# Designing a nanobody against acyl-[acyl-carrier-protein]--UDP-N-acetylglucosamine O-acyltransferase

Target sequence (spotted fever group, possibly a single domain): MKVYDSVKCNVVFGSAISNIQLGNLEEAEKNIQMMEDMFNQNLVDQTDIATIYYAKAKLFNIQGKNYEALRRIDDTINACIENGMKPQDLFLTGSYFIKLDVLNNLKKHQEALSLLE

Starting nanobody, numbered sequentially: QVQLVESGGGSVQAGGSLRLSCAASGSNIEILEAGWFRQAPGKEREGVAALKADTGKTYYANSVKGRFTVSLDNAKNTVYLQMNSLKPEDTALYYCAAFIVTLPPSGIPGFHVYWGQGTQVTVSA

Structure prediction before any mutation:
């Protein structure tokens, strides 16, 4: 049933975020894979791609994969806007905070490389 | 601390109507998706209705489609279930569930699904 599957996907998303915060990155990857499987099987709404992109961006960010994180967080922001979210909506606001963190990491990396030249 | 408080249950005769409410409380929270579930004695919990806050899309179990309407009041963080043309087979304990984002001062969003305690709906023949 779509209602039950949507709740299940949201619980799995919450688990993914918690696992990332706790450093359980293998488990977070399994959570994200489950969400992708549900999405690809049309068990959840197509607008749920935003939560998948968000989880991937968060995972790449904690892994220090800054360009991959930037790409996925931009995908998240674009999907949220297409879904009708406004800048004051907390999911979109939170996504912008992640993007700022990723951009700051990229600036610190470039500054460190400049010092070595 | 997020809490869901359900209200609006009760007894009604077949063909009647009830409106359930589910209010979410907490600071800096938003409902991303909410839904209603029900469980009759001896049966498994089943999904009744859901609403995605961003798109406004709604989903219904086939057994309630056309009779029940789910809605969200963003200003009050309250989800409603309008139940019309009630049948004895709609008798159950009704639960709301809400997928909620929290944004604390740290700027790190939290995401959880919360469940209410349930409100009884009884429909007599």
């Amino acid at each position: 049933m779509k209602v039950y599957d949507s709740v299940k996907c949201n619980v799995v998303f919450g688990s993914a975020i918690s696992n990332i915060q706790l450093g359980n990155l293998e488990e977070a990857e399994k959570n994200i894979q489950m969400m992708e499987d549900m999405f690809n099987q049309n068990l959840v709404d197509q607008t749920d791609i935003a939560t998948i992109y968000y989880a991937k961006a968060k995972l790449f960010n904690i892994q220090g994969k800054n360009y991959e994180a930037l790409r996925r967080i931009d995908d998240t922001i674009n999907a949220c806007i297409e879904n009708g979210m406004k800048p004051q909506d907390l999911f979109l606001t939170g996504s912008y905070f992640i993007k700022l963190d990723v951009l700051n990491n990229l600036k610190k990396h470039q500054e460190a490389l400049s010092l070595l030249e | 601390q997020v809490q869901l408080v359900e209200s609006g249950g009760g007894s009604v005769q077949a063909g009647g109507s009830l409106r359930l409410s589910c209010a979410a409380s907490g600071s800096n929270i938003e409902i991303l998706e909410a839904g209603w579930f029900r469980q009759a004695p001896g049966k498994e919990r089943e999904g009744v209705a859901a609403l995605k806050a961003d798109t406004g899309k709604t989903y219904y179990a086939n057994s309630v489609k056309g009779r029940f309407t789910v809605s969200l009041d963003n200003a009050k963080n309250t989800v409603y279930l309008q139940m019309n043309s009630l049948k004895p087979e709609d008798t159950a304990l009704y639960y709301c569930a809400a997928f909620i984002v929290t944004l604390p001062p740290s700027g790190i969003p939290g995401f959880h699904v919360y469940w209410g305690q349930g409100t009884q709906v009884t429909v007599s023949a």

All structures and binding effects described here are computed predictions, not measurements.

## L32V/K52M/Y59N/P109Q

In CDR2, Lys52 forms a salt bridge with the target's Asp48, while Tyr59 hydrogen-bonds to its Asp45. Leu32 (CDR1) and Pro109 (CDR3) only graze the target. Replacing all four is predicted to impair binding severely, and no reliable pose emerges. Losing polar partners for the two aspartates is a plausible cause, though no substitution is isolated.

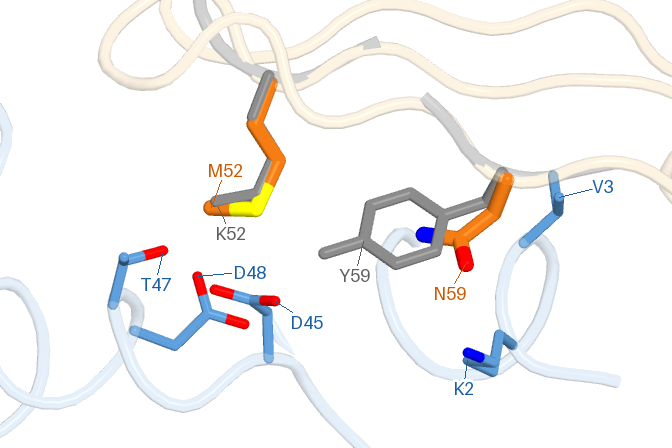
Y59N and K52M laid onto the earlier pose near target Asp45 and Asp48, with old side chains gray, new ones orange and target residues blue. The close-ups each come from a single predicted structure, whose polar contacts are dashed; the text goes by what most predictions agree on, which may be fewer bonds.

## D54F/P109F

Asp54 in CDR2 hydrogen-bonds to the target's Asn83 and touches its Met85; Pro109 skims its Gln21, Tyr54 and Gly94. The design is predicted to bind more tightly and becomes the incumbent. Phe54 rests on target Met85 and Asp89. Phe109 covers target Leu90, Thr93, Gly94 and Phe97, and its backbone hydrogen-bonds to Gln21. Burying more nonpolar surface probably outweighs the lost bond to Asn83, though either ring could be responsible.

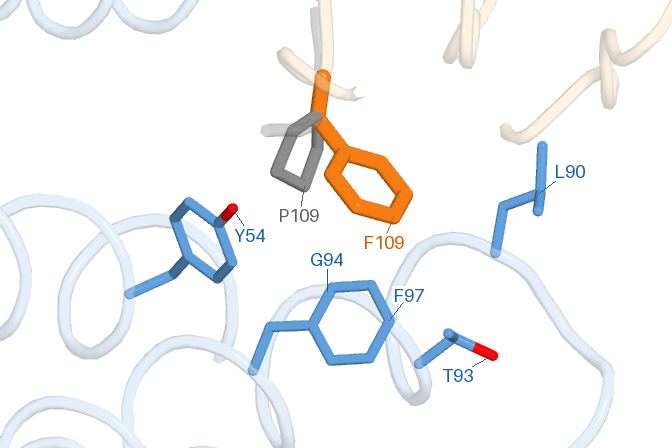
P109F beside target Tyr54, Leu90, Thr93, Gly94 and Phe97.

## I108R

Ile108 in CDR3 makes only glancing contact with the target's Gln21. Arginine here is predicted to be harmless but no help, so the incumbent stays. Its contact is just as faint, suggesting a position exposed enough to accept a charge.

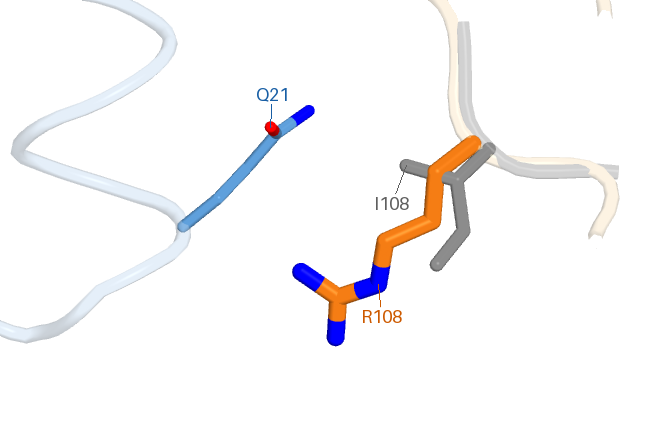
I108R near target Gln21.

## L32Y/F54G/F99Y/I108V

Leu32 now lies against the target's Phe91, Phe54 against its Met85 and Asp89, and Phe99 (CDR3) against its Asn10 and Phe13. Ile108 brushes its Gln21. The calculation strongly disfavors this combination and cannot place it with confidence. Glycine removes a packing ring and the tyrosines may crowd the interface, but the blame cannot be divided.

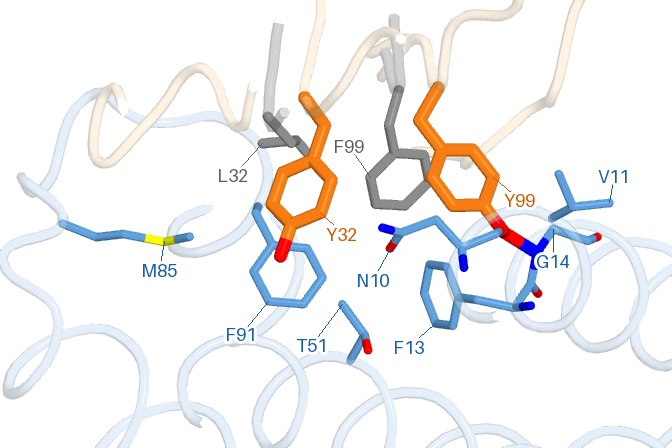
F99Y and L32Y with target Asn10, Phe13, Met85 and Phe91.

## A34V/V101A

Ala34 in CDR1 has no lasting target contact, and Val101 in CDR3 leans on the target's Leu90. Predicted binding is essentially unchanged, and neither substitution is kept. Val34 stays out of contact while Ala101 still reaches Leu90, so a small side chain seems sufficient at 101.

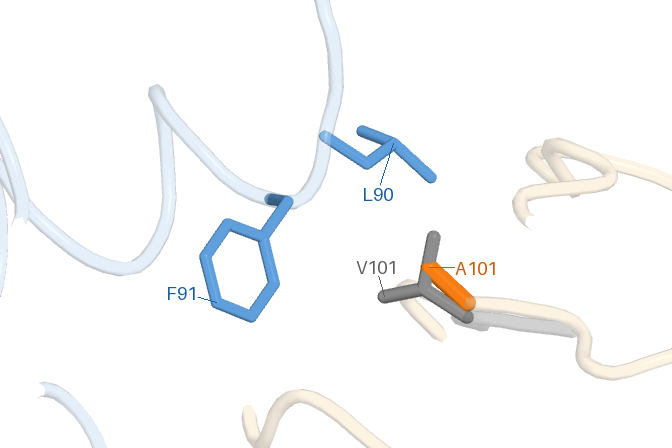
V101A beside target Leu90 and Phe91.

## E30Q/I108R/G110D/H112N

Glu30 in CDR1 hydrogen-bonds to the backbone of the target's Leu90 and sits close to its Asp89, another negative charge. In CDR3, Ile108 grazes target Gln21, while Gly110 and His112 make no steady contact. Together the substitutions are predicted to boost binding, and all four enter the incumbent.

Gln30 keeps the backbone bond and adds a hydrogen bond to Asp89. Arg108 settles against Gln21, Asp110 brushes it, and Asn112 stays clear, while the binder's Leu103 loosens from target Leu90. Trading repulsion for a hydrogen bond is an attractive explanation, but only I108R has been tested alone, and it was neutral.

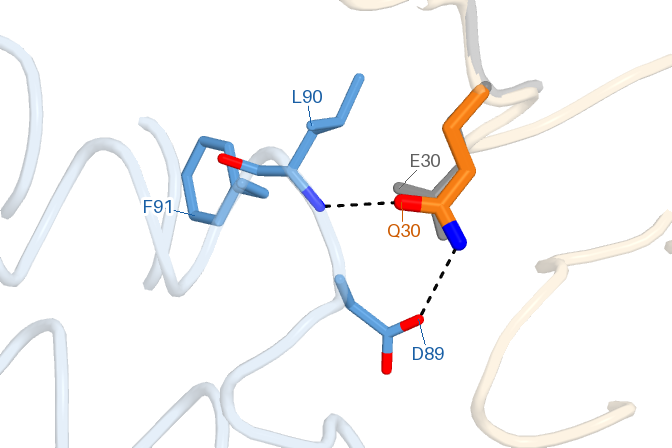
E30Q beside target Asp89, Leu90 and Phe91.

## L32H/F54L/D110N/F111G

Phe111 in CDR3 nestles among the target's Phe13, Ile17, Tyr54 and Phe91. Leu32 also meets target Phe91, Phe54 covers Met85 and Asp89, and Asp110 skims Gln21. This design is predicted to bind far more weakly.

Gly111 hardly reaches the target, His32 leaves Phe91, Leu54 shifts toward Asn83, and Asn110 remains peripheral. The binder's Leu103 gains packing, but Arg108 and Phe109 lose their hold on target Gln21. Emptying the hydrophobic site around Phe111 is the likeliest cost, although the other substitutions may contribute.

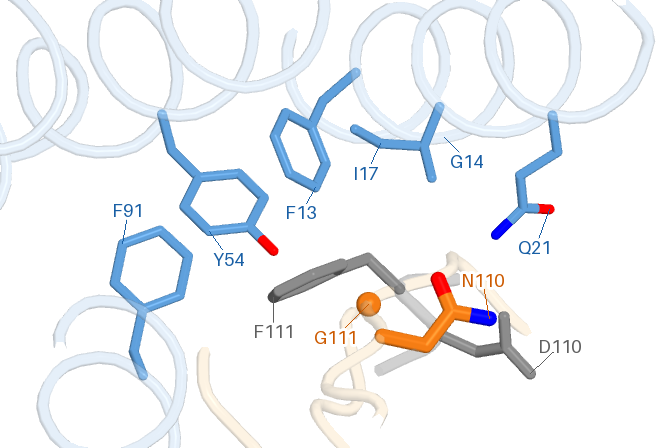
F111G and D110N with target Phe13, Ile17, Gln21, Tyr54 and Phe91.

## V113I

Val113 in CDR3 fits against the target's Asn10 and Val11. Adding a single methylene group is predicted to be very harmful. Isoleucine keeps both neighbors and also reaches target Val7, so the contacts alone do not explain the loss. The space against this helix may be too tight for anything larger than valine.

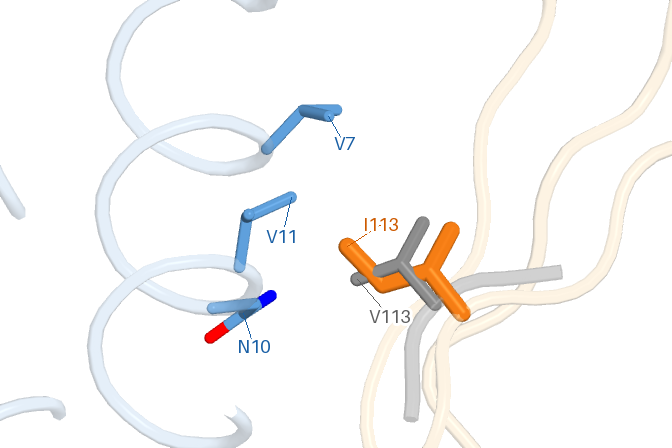
V113I against target Val7, Asn10 and Val11.

## I29F/T55V/F99V/V113W

Ile29 (CDR1) grazes the target's Leu90, and Thr55 (CDR2) touches its Asn83. Phe99 and Val113 both press on the helix bearing target Asn10. The substitutions are predicted to diminish binding sharply, leaving no dependable pose. Tryptophan probably overfills a site that already resists isoleucine, and Val99 may leave a gap, but their effects are not separated.

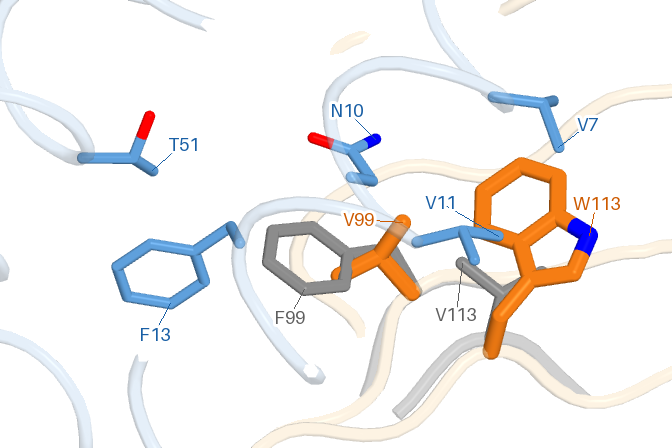
V113W and F99V laid onto the earlier pose near target Val7, Asn10, Val11 and Phe13.

## T55Q/Y59R/V101L/L103W

Thr55 contacts the target's Asn83, while Tyr59 lies on its Met1 and hydrogen-bonds to its Asp45. Val101 rests on target Leu90, which Leu103 only brushes. This set is heavily disfavored by the calculation.

Several contacts grow: Gln55 hydrogen-bonds to Asn83, Leu101 reaches Phe91, and Trp103 spreads over Leu90, Thr93 and Phe97. However, Arg59 loses Asp45 despite its complementary charge, and Phe109 gives up Thr93 and Phe97. Tryptophan may simply displace Phe109; either loss could outweigh the gains.

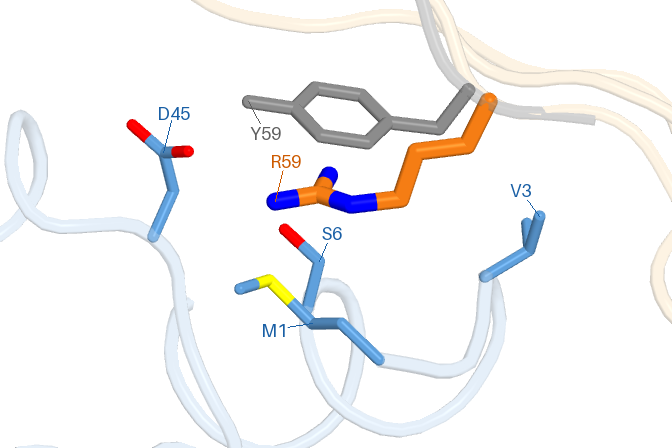
Y59R near target Met1, Val3, Ser6 and Asp45.

## R108L

Arg108 lies against the target's Gln21. The swap to leucine is predicted to be harmless, with no benefit, and arginine stays. Leu108 only skims Gln21, so that contact appears to matter little, in keeping with the neutral I108R result.

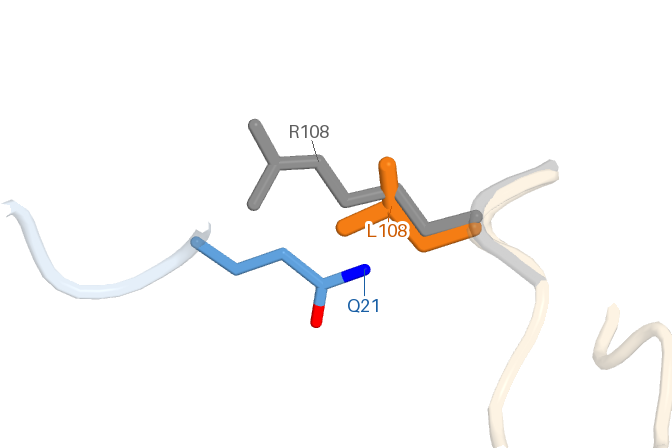
R108L near target Gln21.

## V101I

Val101 sits on the target's Leu90. The calculation neither favors nor disfavors isoleucine, and the incumbent stands. Ile101 also reaches target Phe91, to no evident advantage. With alanine tolerated earlier, this position seems forgiving of size.

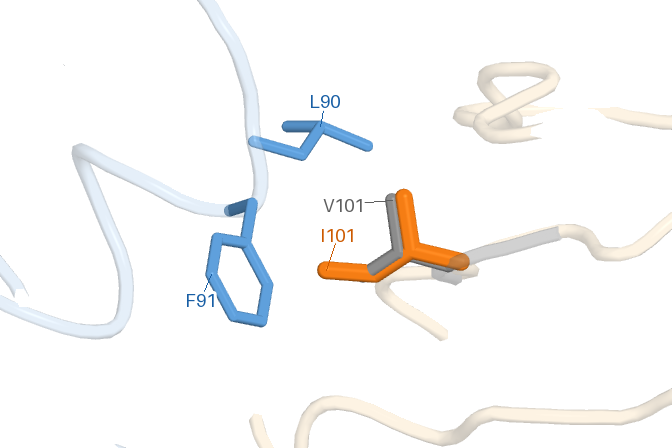
V101I beside target Leu90 and Phe91.

## F109L

Phe109 covers the target's Leu90, Thr93, Gly94 and Phe97, with a backbone hydrogen bond to its Gln21. With leucine, the design is predicted to bind about as tightly, and phenylalanine is retained.

Leu109 loses that bond and moves toward target Tyr54 and Phe91, keeping Leu90 and Gly94. Elsewhere in the binder, Leu103 gains some packing while Leu32, Arg108 and Phe111 lose some. The patch apparently accepts more than one hydrophobic shape.

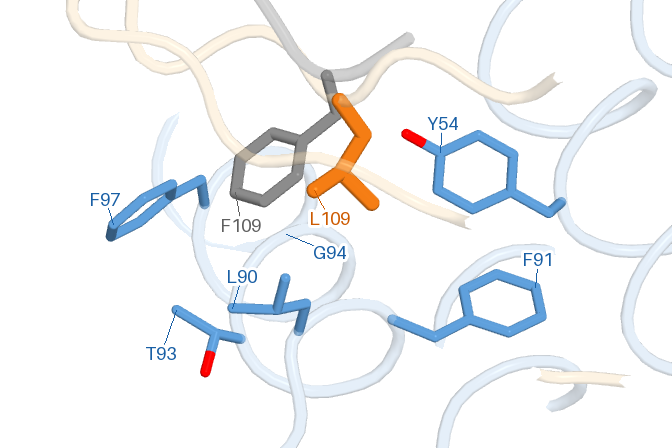
F109L among target Tyr54, Leu90, Phe91, Thr93, Gly94 and Phe97.

## E33Y

Glu33 in CDR1 hydrogen-bonds to the target's Ser6 and Asn10, close to the like charge of its Asp48. Tyrosine is predicted to impair binding drastically, and no credible pose is found. The ring probably cannot fit or reproduce those bonds. Unlike the case suggested for Glu30, removing a charge near an aspartate brings no net reward here.

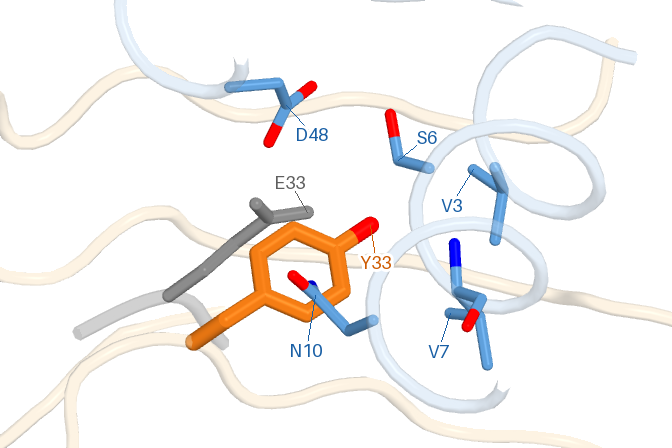
E33Y near target Ser6, Asn10 and Asp48.

## P104G

Pro104 in CDR3 has no persistent contact with the target. Glycine is predicted to improve binding, making this design the incumbent. Gly104 makes no steady contact either, but neighboring Leu103 returns to target Leu90. A freer backbone may let the loop settle better, although the same contact returned with F109L without an overall gain.

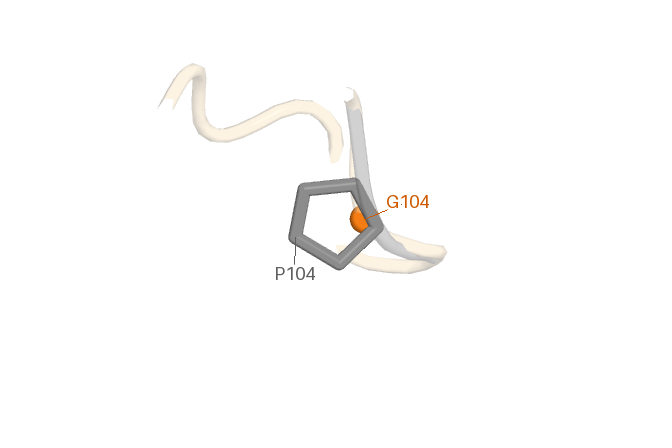
P104G, with no target residue close enough to be drawn.

## The final design

The best design carries E30Q/D54F/P104G/I108R/P109F/G110D/H112N. It is predicted to bind much more tightly than the starting nanobody, with a confidently modelled interface in which Asp110 now hydrogen-bonds to the target's Gln21.

Final sequence: QVQLVESGGGSVQAGGSLRLSCAASGSNIQILEAGWFRQAPGKEREGVAALKAFTGKTYYANSVKGRFTVSLDNAKNTVYLQMNSLKPEDTALYYCAAFIVTLGPSGRFDFNVYWGQGTQVTVSA

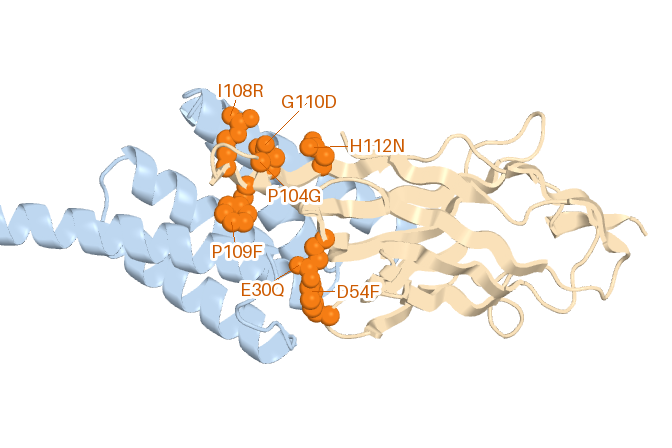
The final complex, with the target pale blue, the binder pale orange and side chains that differ from the start as orange spheres.

## What this target wants from a binder

The predictions favor hydrophobic coverage by CDR3: Phe111 among the target's Phe13, Ile17, Tyr54 and Phe91, phenylalanine or leucine at 109 over its Leu90 and Gly94, and Phe99 against its Asn10 and Phe13. Phe54 on target Met85 also belongs to a favored design, and framework Phe37, never varied, covers target Val3, Tyr4 and Val7.

Around this core, the favored designs match polar partners. Glu33 bonds to target Ser6 and Asn10, while Lys52, Lys57 and Tyr59 engage target Asp45 and Asp48. Neutral Gln30 suits target Asp89, though its benefit is seen only in combination. Glycine is preferred to proline at binder position 104, and positions 101 and 108 offer latitude.

The clearest things to avoid are enlarging Val113 and putting tyrosine in place of Glu33. Designs that strip Phe111 or replace Phe99 or Tyr59 also fare badly, always alongside other substitutions. Extra contacts alone do not ensure tighter predicted binding; a new side chain must also fit without dislodging its neighbors.